Q: The target is a phage tail protein from Mannheimia haemolytica: MTTQFYSLITKYGESVIAQAVANNTPVPLKTMAIGDGNGTPTTPSESQTTLINEVYRAEITDLLQDSETPNQVIAELLVPETVGGFTVREVGIYDDQNKLVAVANCPENYKPVLEQGSGKVQYYRIVLRVSSSDSVTLSLNNNIVYATRLEFNRFVNDLSKPDGFKLVGECESITQLRTIEPTEDQQRILVKSYHARKNFGGGVFYADFADTTTADNAGTVIVTNDGNEFIQHSISLTLESA

The starting minibinder is: SKILERKIFKYGAITIIIDQLSERYARISIFIEDKNGNISLFATKLVRLPDKETEKTKMFIEHMREEFREADEAINQ

Backbone model:
């Protein structure tokens, strides 16, 4: 058993987590930092307020929890290929008040820097052992977004269209919907209006890869230029009869 | 870990780069060209790809539409 590498919650961290439990107001964790220990292995201390020598800091990319270990939260930092040229020996977690909540040492590992597109993306993780995973939360981060695989693939397909970045996830009219080829079954497109800029007669359509034979009825079933089917699962007003 | 896949989309002065970083992460980078022809990074978004739909995943398209609208406005100042 080797115990030379470990993580701990600082005295400050223990205090704010205890307050968070008592007040039912989770500690908002914001950044992770990595350091090189000034060239030597580090020994985490409860009284620490900084890393020995910080070399990189960024917003935490994820807080991970395994349902099998409810008293454990893992903070993860993704370090992009463009950042490097240092040896990592220590990791820290800071809250939204820029105070050190937890610190760990780790086996040294070199992070190379990418100069011309051939670098390495690396992940660093620190385990927080807390009485409840609800005692900590991830601070708001405008640079991190979430998507299912299906939603992401639809987004990428929408970008392949002319001016697609303006039309991501929606289109202006039924005529435009016919020009959008789905890449996934059940791909969702919001049609804003039946005729462009008329503000009525739109609806939500879903790709139906199983249906290759139903004719385009200009309402609930729309056939694309390549023969793919978009269907509207619920009835909505797409055109009013006089 | 090497980038698994890169796709590049160009719309005049806007360039969007999509990098698949792993099974769990993608990256969206938005570059803009200003009136002087200088290319700069407007925004970078790290995309987490959870297995299940959540309240956060439901907001993805709206978030990205707002980012692209802001990028388009930045070019047209």
């Amino acid at each position: 058993m080797t115990t030379q590498f470990y993580s701990l919650i600082t005295k400050y961290g223990e205090s704010v987590i205890a307050q968070a439990v008592a007040n039912n107001t989770p500690v908002p964790l914001k950044t992770m930092a990595i350091g090189d220990g000034n060239g030597t292995p580090t020994t985490p201390s409860e009284s620490q307020t900084t890393l020995i020598n910080e070399v990189y800091r960024a917003e935490i990319t994820d807080l991970l929890q395994d349902s099998e270990t409810p008293n454990q939260v893992i903070a993860e930092l993704l370090v992009p290929e463009t950042v490097g040229g240092f040896t990592v020996r220590e990791v820290g977690i800071y809250d939204d008040q820029n105070k050190l909540v937890a610190v760990a040492n780790c086996p040294e590992n070199y992070k190379p820097v990418l100069e011309q597109g051939s670098g390495k993306v690396q992940y660093y993780r620190i385990v927080l052992r807390v009485s409840s995973s609800d005692s900590v939360t991830l601070s708001l981060n405008n640079n991190i977004v979430y998507a299912t695989r299906l939603e992401f693939n639809r987004f990428v397909n929408d970008l392949s269209k002319p001016d697609g970045f303006k039309l991501v996830g929606e289109c202006e009219s039924i005529t435009q919907l016919r020009t959008i080829e789905p890449t996934e079954d059940q791909q969702r497109i919001l049609v804003k209006s039946y005729h462009a800029r008329k503000n009525f007669g739109g609806g939500v359509f879903y790709a139906d890869f199983a249906d290759t034979t139903t004719a385009d009825n200009a309402g609930t079933v729309i056939v694309t230029n390549d023969g793919n089917e978009f269907i509207q699962h619920s009835i909505s007003l797409t055109l009013e009869s006089a | 870990s090497k980038i698994l896949e890169r796709k590049i989309f160009k719309y005049g002065a806007i360039t969007i780069i999509i990098d698949q970083l792993s099974e769990r992460y993608a990256r969206i980078s938005i570059f803009i060209e200003d009136k002087n022809g200088n290319i700069s990074l407007f925004a970078t978004k790290l995309v987490r790809l959870p297995d299940k739909e959540t309240e956060k995943t439901k907001m993805f398209i709206e978030h990205m539409r707002e980012e692209f609208r802001e990028a388009d406005e930045a070019i047209n100042q």

A: All structures and binding outcomes here are computational estimates, and none has been measured.

Q: What do the binder mutations Arg24Thr and Ile61Lys do?

A: Predicted affinity falls sharply, and no reliable pose emerges. In the parent, Arg24 forms a salt bridge with target Glu76, and Ile61 rests against target Phe155. Losing the bridge or placing a charge beside that ring could each be costly.

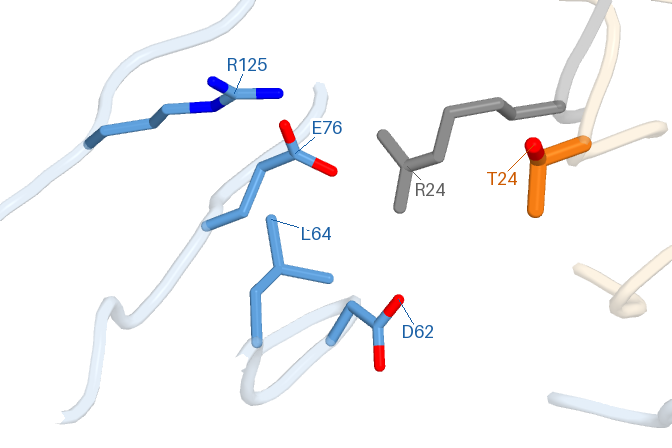
Arg24Thr is overlaid on the parent's pose near target Glu76 and Arg125, with the old side chain gray, the new one orange and target residues blue. In every panel, a dashed line is a polar contact in that particular model; the discussion ignores those that don't recur across predictions.

Q: What about Ser1Asp with Lys56Tyr?

A: This ranks worse. Helix residue 56 keeps its contact with target Tyr146 and adds Glu81 and Val121. However, position 1 loses its backbone hydrogen bond to target Val121, and binder Arg24 loses its salt bridge, which may outweigh the gains.

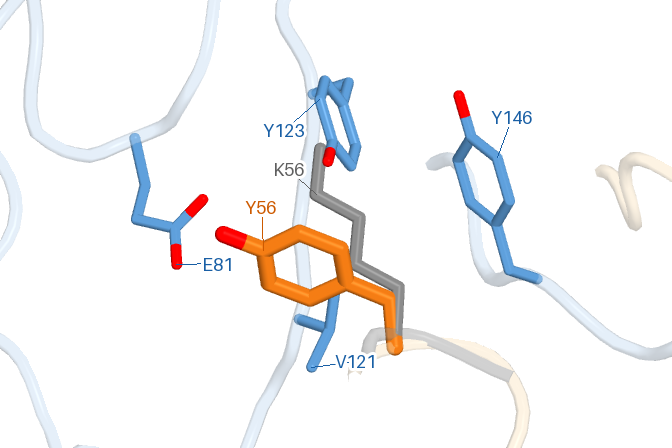
Lys56Tyr is shown with target Glu81, Val121 and Tyr146.

Q: How do Leu21Glu and Ile61Val fare?

A: Predicted binding is reduced. Position 21 gives up a marginal contact with target Leu78, and the shorter Val61 meets target Val168 instead of Phe155. The salt bridge from binder Arg27 to target Glu81 also disappears, leaving several possible causes.

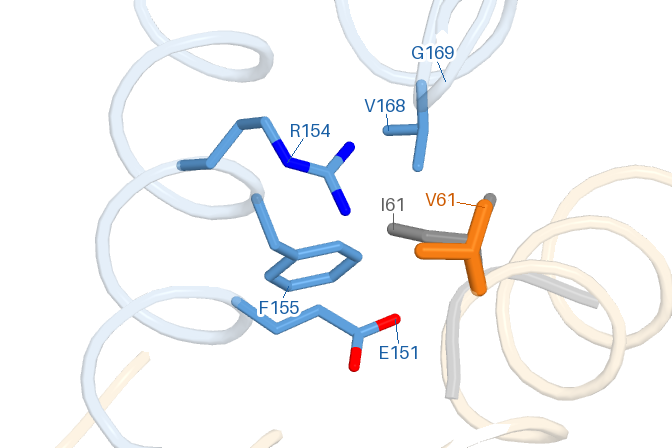
Ile61Val is shown with target Phe155 and Val168.

Q: And Tyr11Phe with Pro50Lys?

A: The pair is expected to enhance affinity, and this becomes the parent. Phe11 loses a hydrogen bond to the target's Leu159 backbone but stays against Leu159, Gly164 and Phe165, adding Val168. Pro50 only grazed the target, whereas Lys50 makes a salt bridge with its Asp62 and backbone hydrogen bonds with its Ala147 and Arg149. Lysine has the backbone NH that proline lacks, plausibly extending the strand pairing, though either mutation could be responsible.

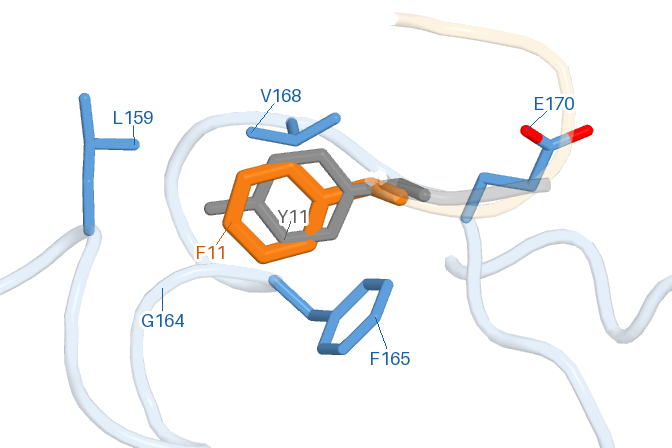
Tyr11Phe is shown with target Leu159, Gly164, Phe165 and Val168.

Q: What follows from Lys10Pro and Leu46Ile?

A: The variant is a far poorer predicted binder, with no dependable pose. Lys10 has no lasting target contact, but proline could disrupt its strand. Leu46 lies against target Thr61 and Leu78 and pairs its backbone with target Asn143 and Val145, where isoleucine's different branching might fit badly.

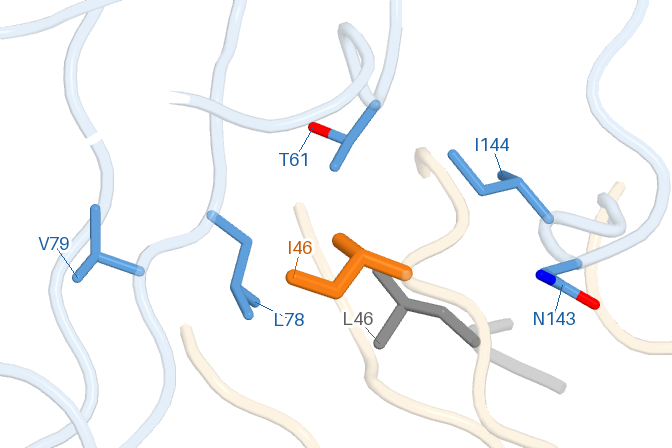
Leu46Ile is overlaid on the parent's pose near target Thr61, Leu78 and Asn143.

Q: Suppose Lys10Pro comes with Lys2Asp instead?

A: Predicted affinity again drops steeply, and the pose is unresolved. Lys2 merely brushes target Gly119, so little direct contact is at stake. The shared proline is the likelier cause, although it is never tested alone.

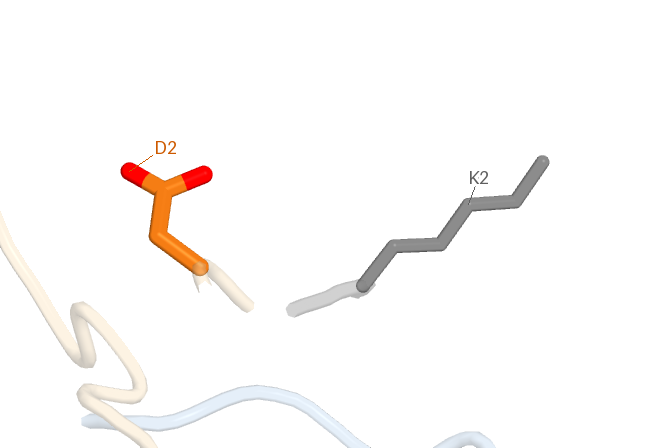
Lys2Asp is shown, with no target residue near enough to draw.

Q: What happens with Phe9Thr and Phe11Tyr?

A: They rank far worse, without a trustworthy pose. Phe9 covers target Val156, Leu159 and Ser160, a largely nonpolar patch that small, polar threonine would struggle to fill. Tyr11 simply restores the starting residue, so suspicion falls mainly on position 9.

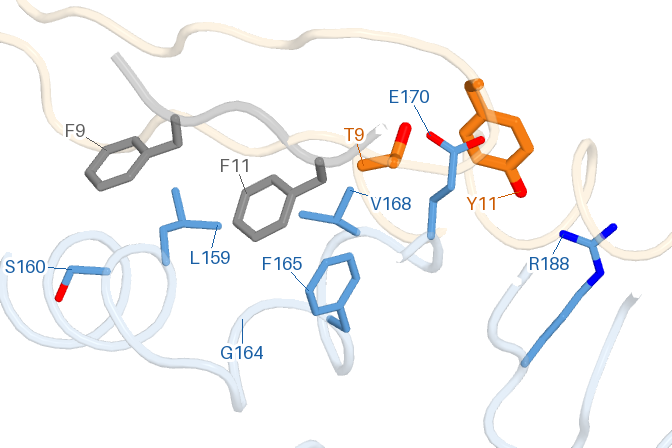
Phe9Thr and Phe11Tyr are overlaid on the parent's pose near target Leu159, Ser160 and Phe165.

Q: How about Ile16Val and Arg24Gln?

A: Predicted binding is essentially unchanged, and the parent stays. Val16 only just reaches target Leu159, which isoleucine pressed against. Gln24 loses the salt bridge to target Glu76, but hydrogen bonds to target Tyr123 and removes a positive charge near target Arg125. These effects may cancel.

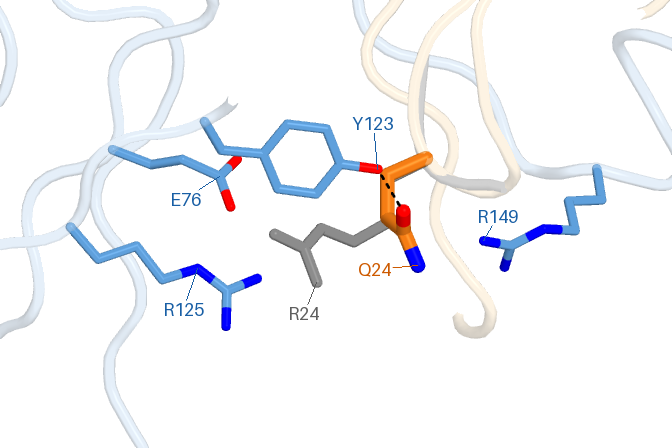
Arg24Gln is shown with target Glu76, Tyr123 and Arg125.

Q: What do Ile3Thr and Ile8Thr bring?

A: Predicted affinity rises, and both mutations join the parent. Ile3 skimmed target Glu81, Ile8 had no consistent target contact, and neither threonine makes one. The contacts do not explain the gain.

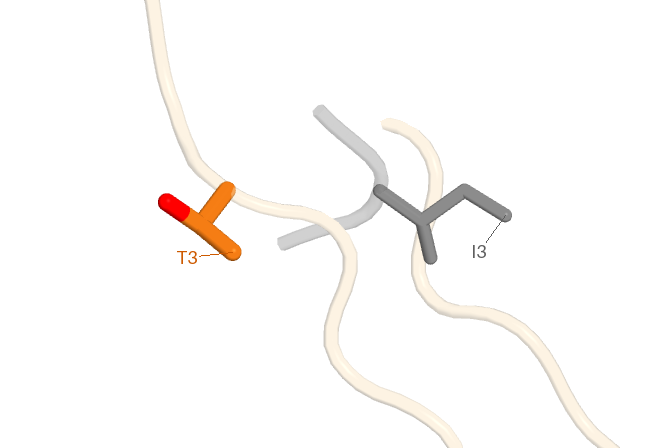
Ile3Thr is shown, with no target residue within drawing range.

Q: And Tyr25Trp with Leu49Phe?

A: This is expected to reduce affinity greatly. Tyr25 hydrogen bonds to target Thr61 and Glu76 and nestles against target Leu78 and Tyr123. Tryptophan, bulkier and lacking the hydroxyl, trades all of that for target Ile144. Phe49 keeps leucine's contacts with target Arg149 and Phe152, making position 25 the more probable cause.

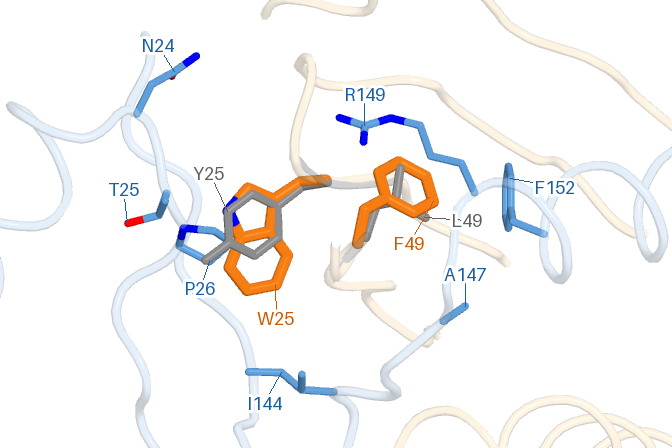
Tyr25Trp and Leu49Phe are shown with target Ile144, Arg149 and Phe152.

Q: What is the effect of Leu46Ser and Leu49Arg?

A: Predicted binding is much reduced, and no convincing pose is found. Serine would surrender Leu46's packing against target Thr61 and Leu78. Arg49 would put a positive charge beside target Arg149, where leucine also covers target Phe152. Either could be damaging.

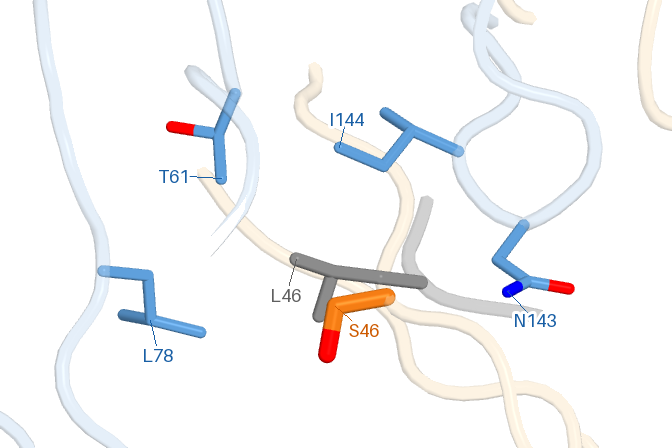
Leu46Ser is overlaid on the parent's pose near target Thr61 and Leu78.

Q: Where do Ile16Met and Ile61Ala lead?

A: They rank about level with the parent, which is kept. Position 16 shifts from target Leu159 to Phe155, while Ala61 leaves that ring and scarcely reaches target Glu151. Flexible methionine may compensate, so this does not prove position 61 is dispensable.

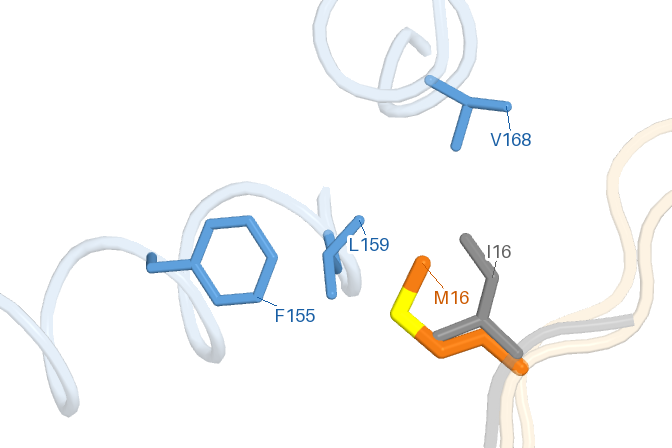
Ile16Met is shown with target Phe155, Leu159 and Val168.

Q: What about Tyr25Gln and Lys50Tyr?

A: Predicted affinity falls a long way. Gln25 retains only target Leu78, losing both of tyrosine's hydrogen bonds. Tyr50 preserves the backbone pairing but exchanges the salt bridge to target Asp62 for a hydrogen bond and packing. Both may matter, though the losses at 25 echo those with tryptophan.

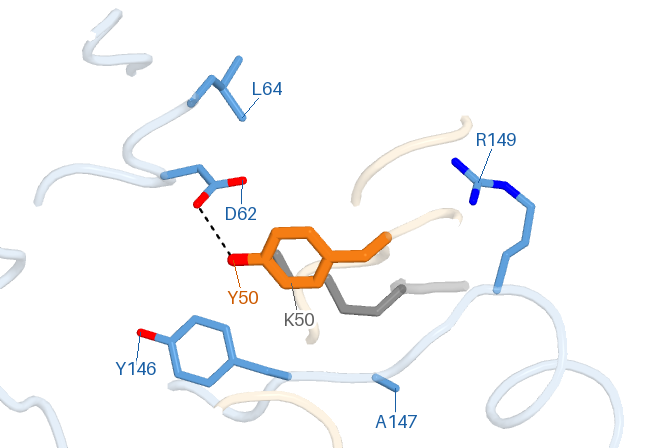
Lys50Tyr is shown with target Asp62, Tyr146, Ala147 and Arg149.

Q: How do Phe11Met and Leu49Gln compare with the parent?

A: They rank much worse, and the pose is too uncertain to read. Methionine removes the ring lying against target Leu159 and Phe165, while glutamine brings a polar amide to target Phe152. Both changes could weaken hydrophobic packing.

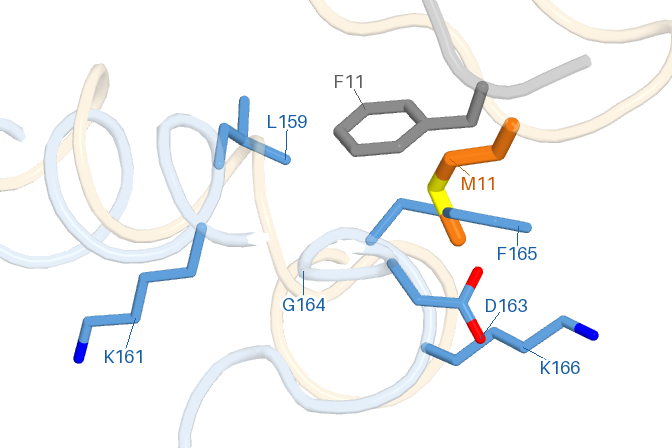
Phe11Met is overlaid on the parent's pose near target Leu159 and Phe165.

Q: And Leu46Asp with Val47Ala?

A: The result is a much poorer predicted binder. Asp46 keeps the backbone bonds to target Asn143 and Val145 but loses Thr61 and Leu78. Ala47 hardly reaches target Val145 and Phe152, which valine covered, and binder Tyr25 loses both hydrogen bonds. Backbone pairing seems insufficient without side-chain packing.

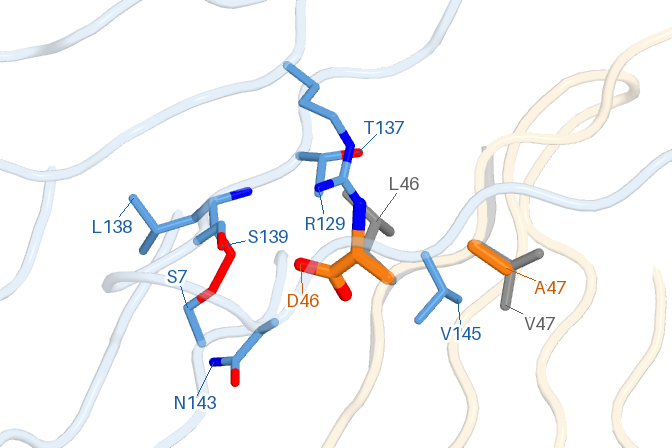
Leu46Asp and Val47Ala are shown with target Leu138, Asn143 and Val145.

Q: Which design is best overall?

A: The one carrying Ile3Thr, Ile8Thr, Tyr11Phe and Pro50Lys ranks far better than the start and has a confidently predicted interface: SKTLERKTFKFGAITIIIDQLSERYARISIFIEDKNGNISLFATKLVRLKDKETEKTKMFIEHMREEFREADEAINQ

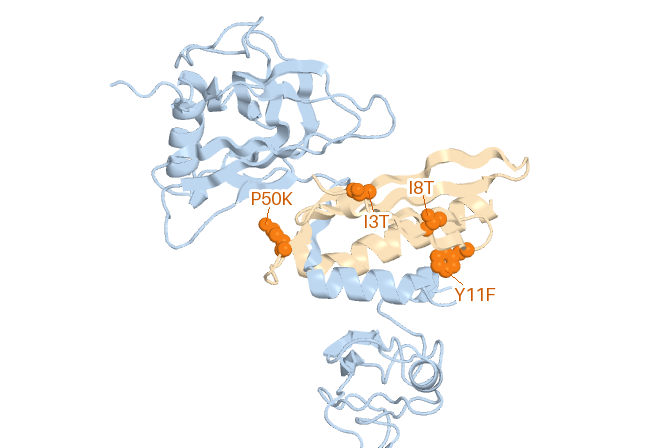
The final complex shows the target in pale blue, the binder in pale orange and the mutated side chains as orange spheres.

Q: What does this target want from a binder?

A: The predictions favor a strand, binder residues 46 to 50, paired with the target's backbone from Asn143 to Arg149. It suits nonpolar Leu46, Val47 and Leu49, with positive Arg48 and Lys50 facing target Asp62. Nearby, binder Tyr25 supplies a ring and hydrogen bonds to target Thr61 and Glu76.

They also favor hydrophobic cover for target Phe152, Phe155, Val156 and Leu159, provided by binder Phe9, Phe11, Ile18, Ile28, Phe60, Met64 and Phe68, though only the first two of these are varied. Binder positions 16, 24 and 61 accept some substitutions, and threonines are favored at 3 and 8 for unclear reasons.

The predictions argue against proline at 10, replacing Tyr25 or Leu46, losing the rings at 9 and 11, shrinking Val47, and polar side chains at 49. Since every step pairs two mutations, these individual preferences remain inferences.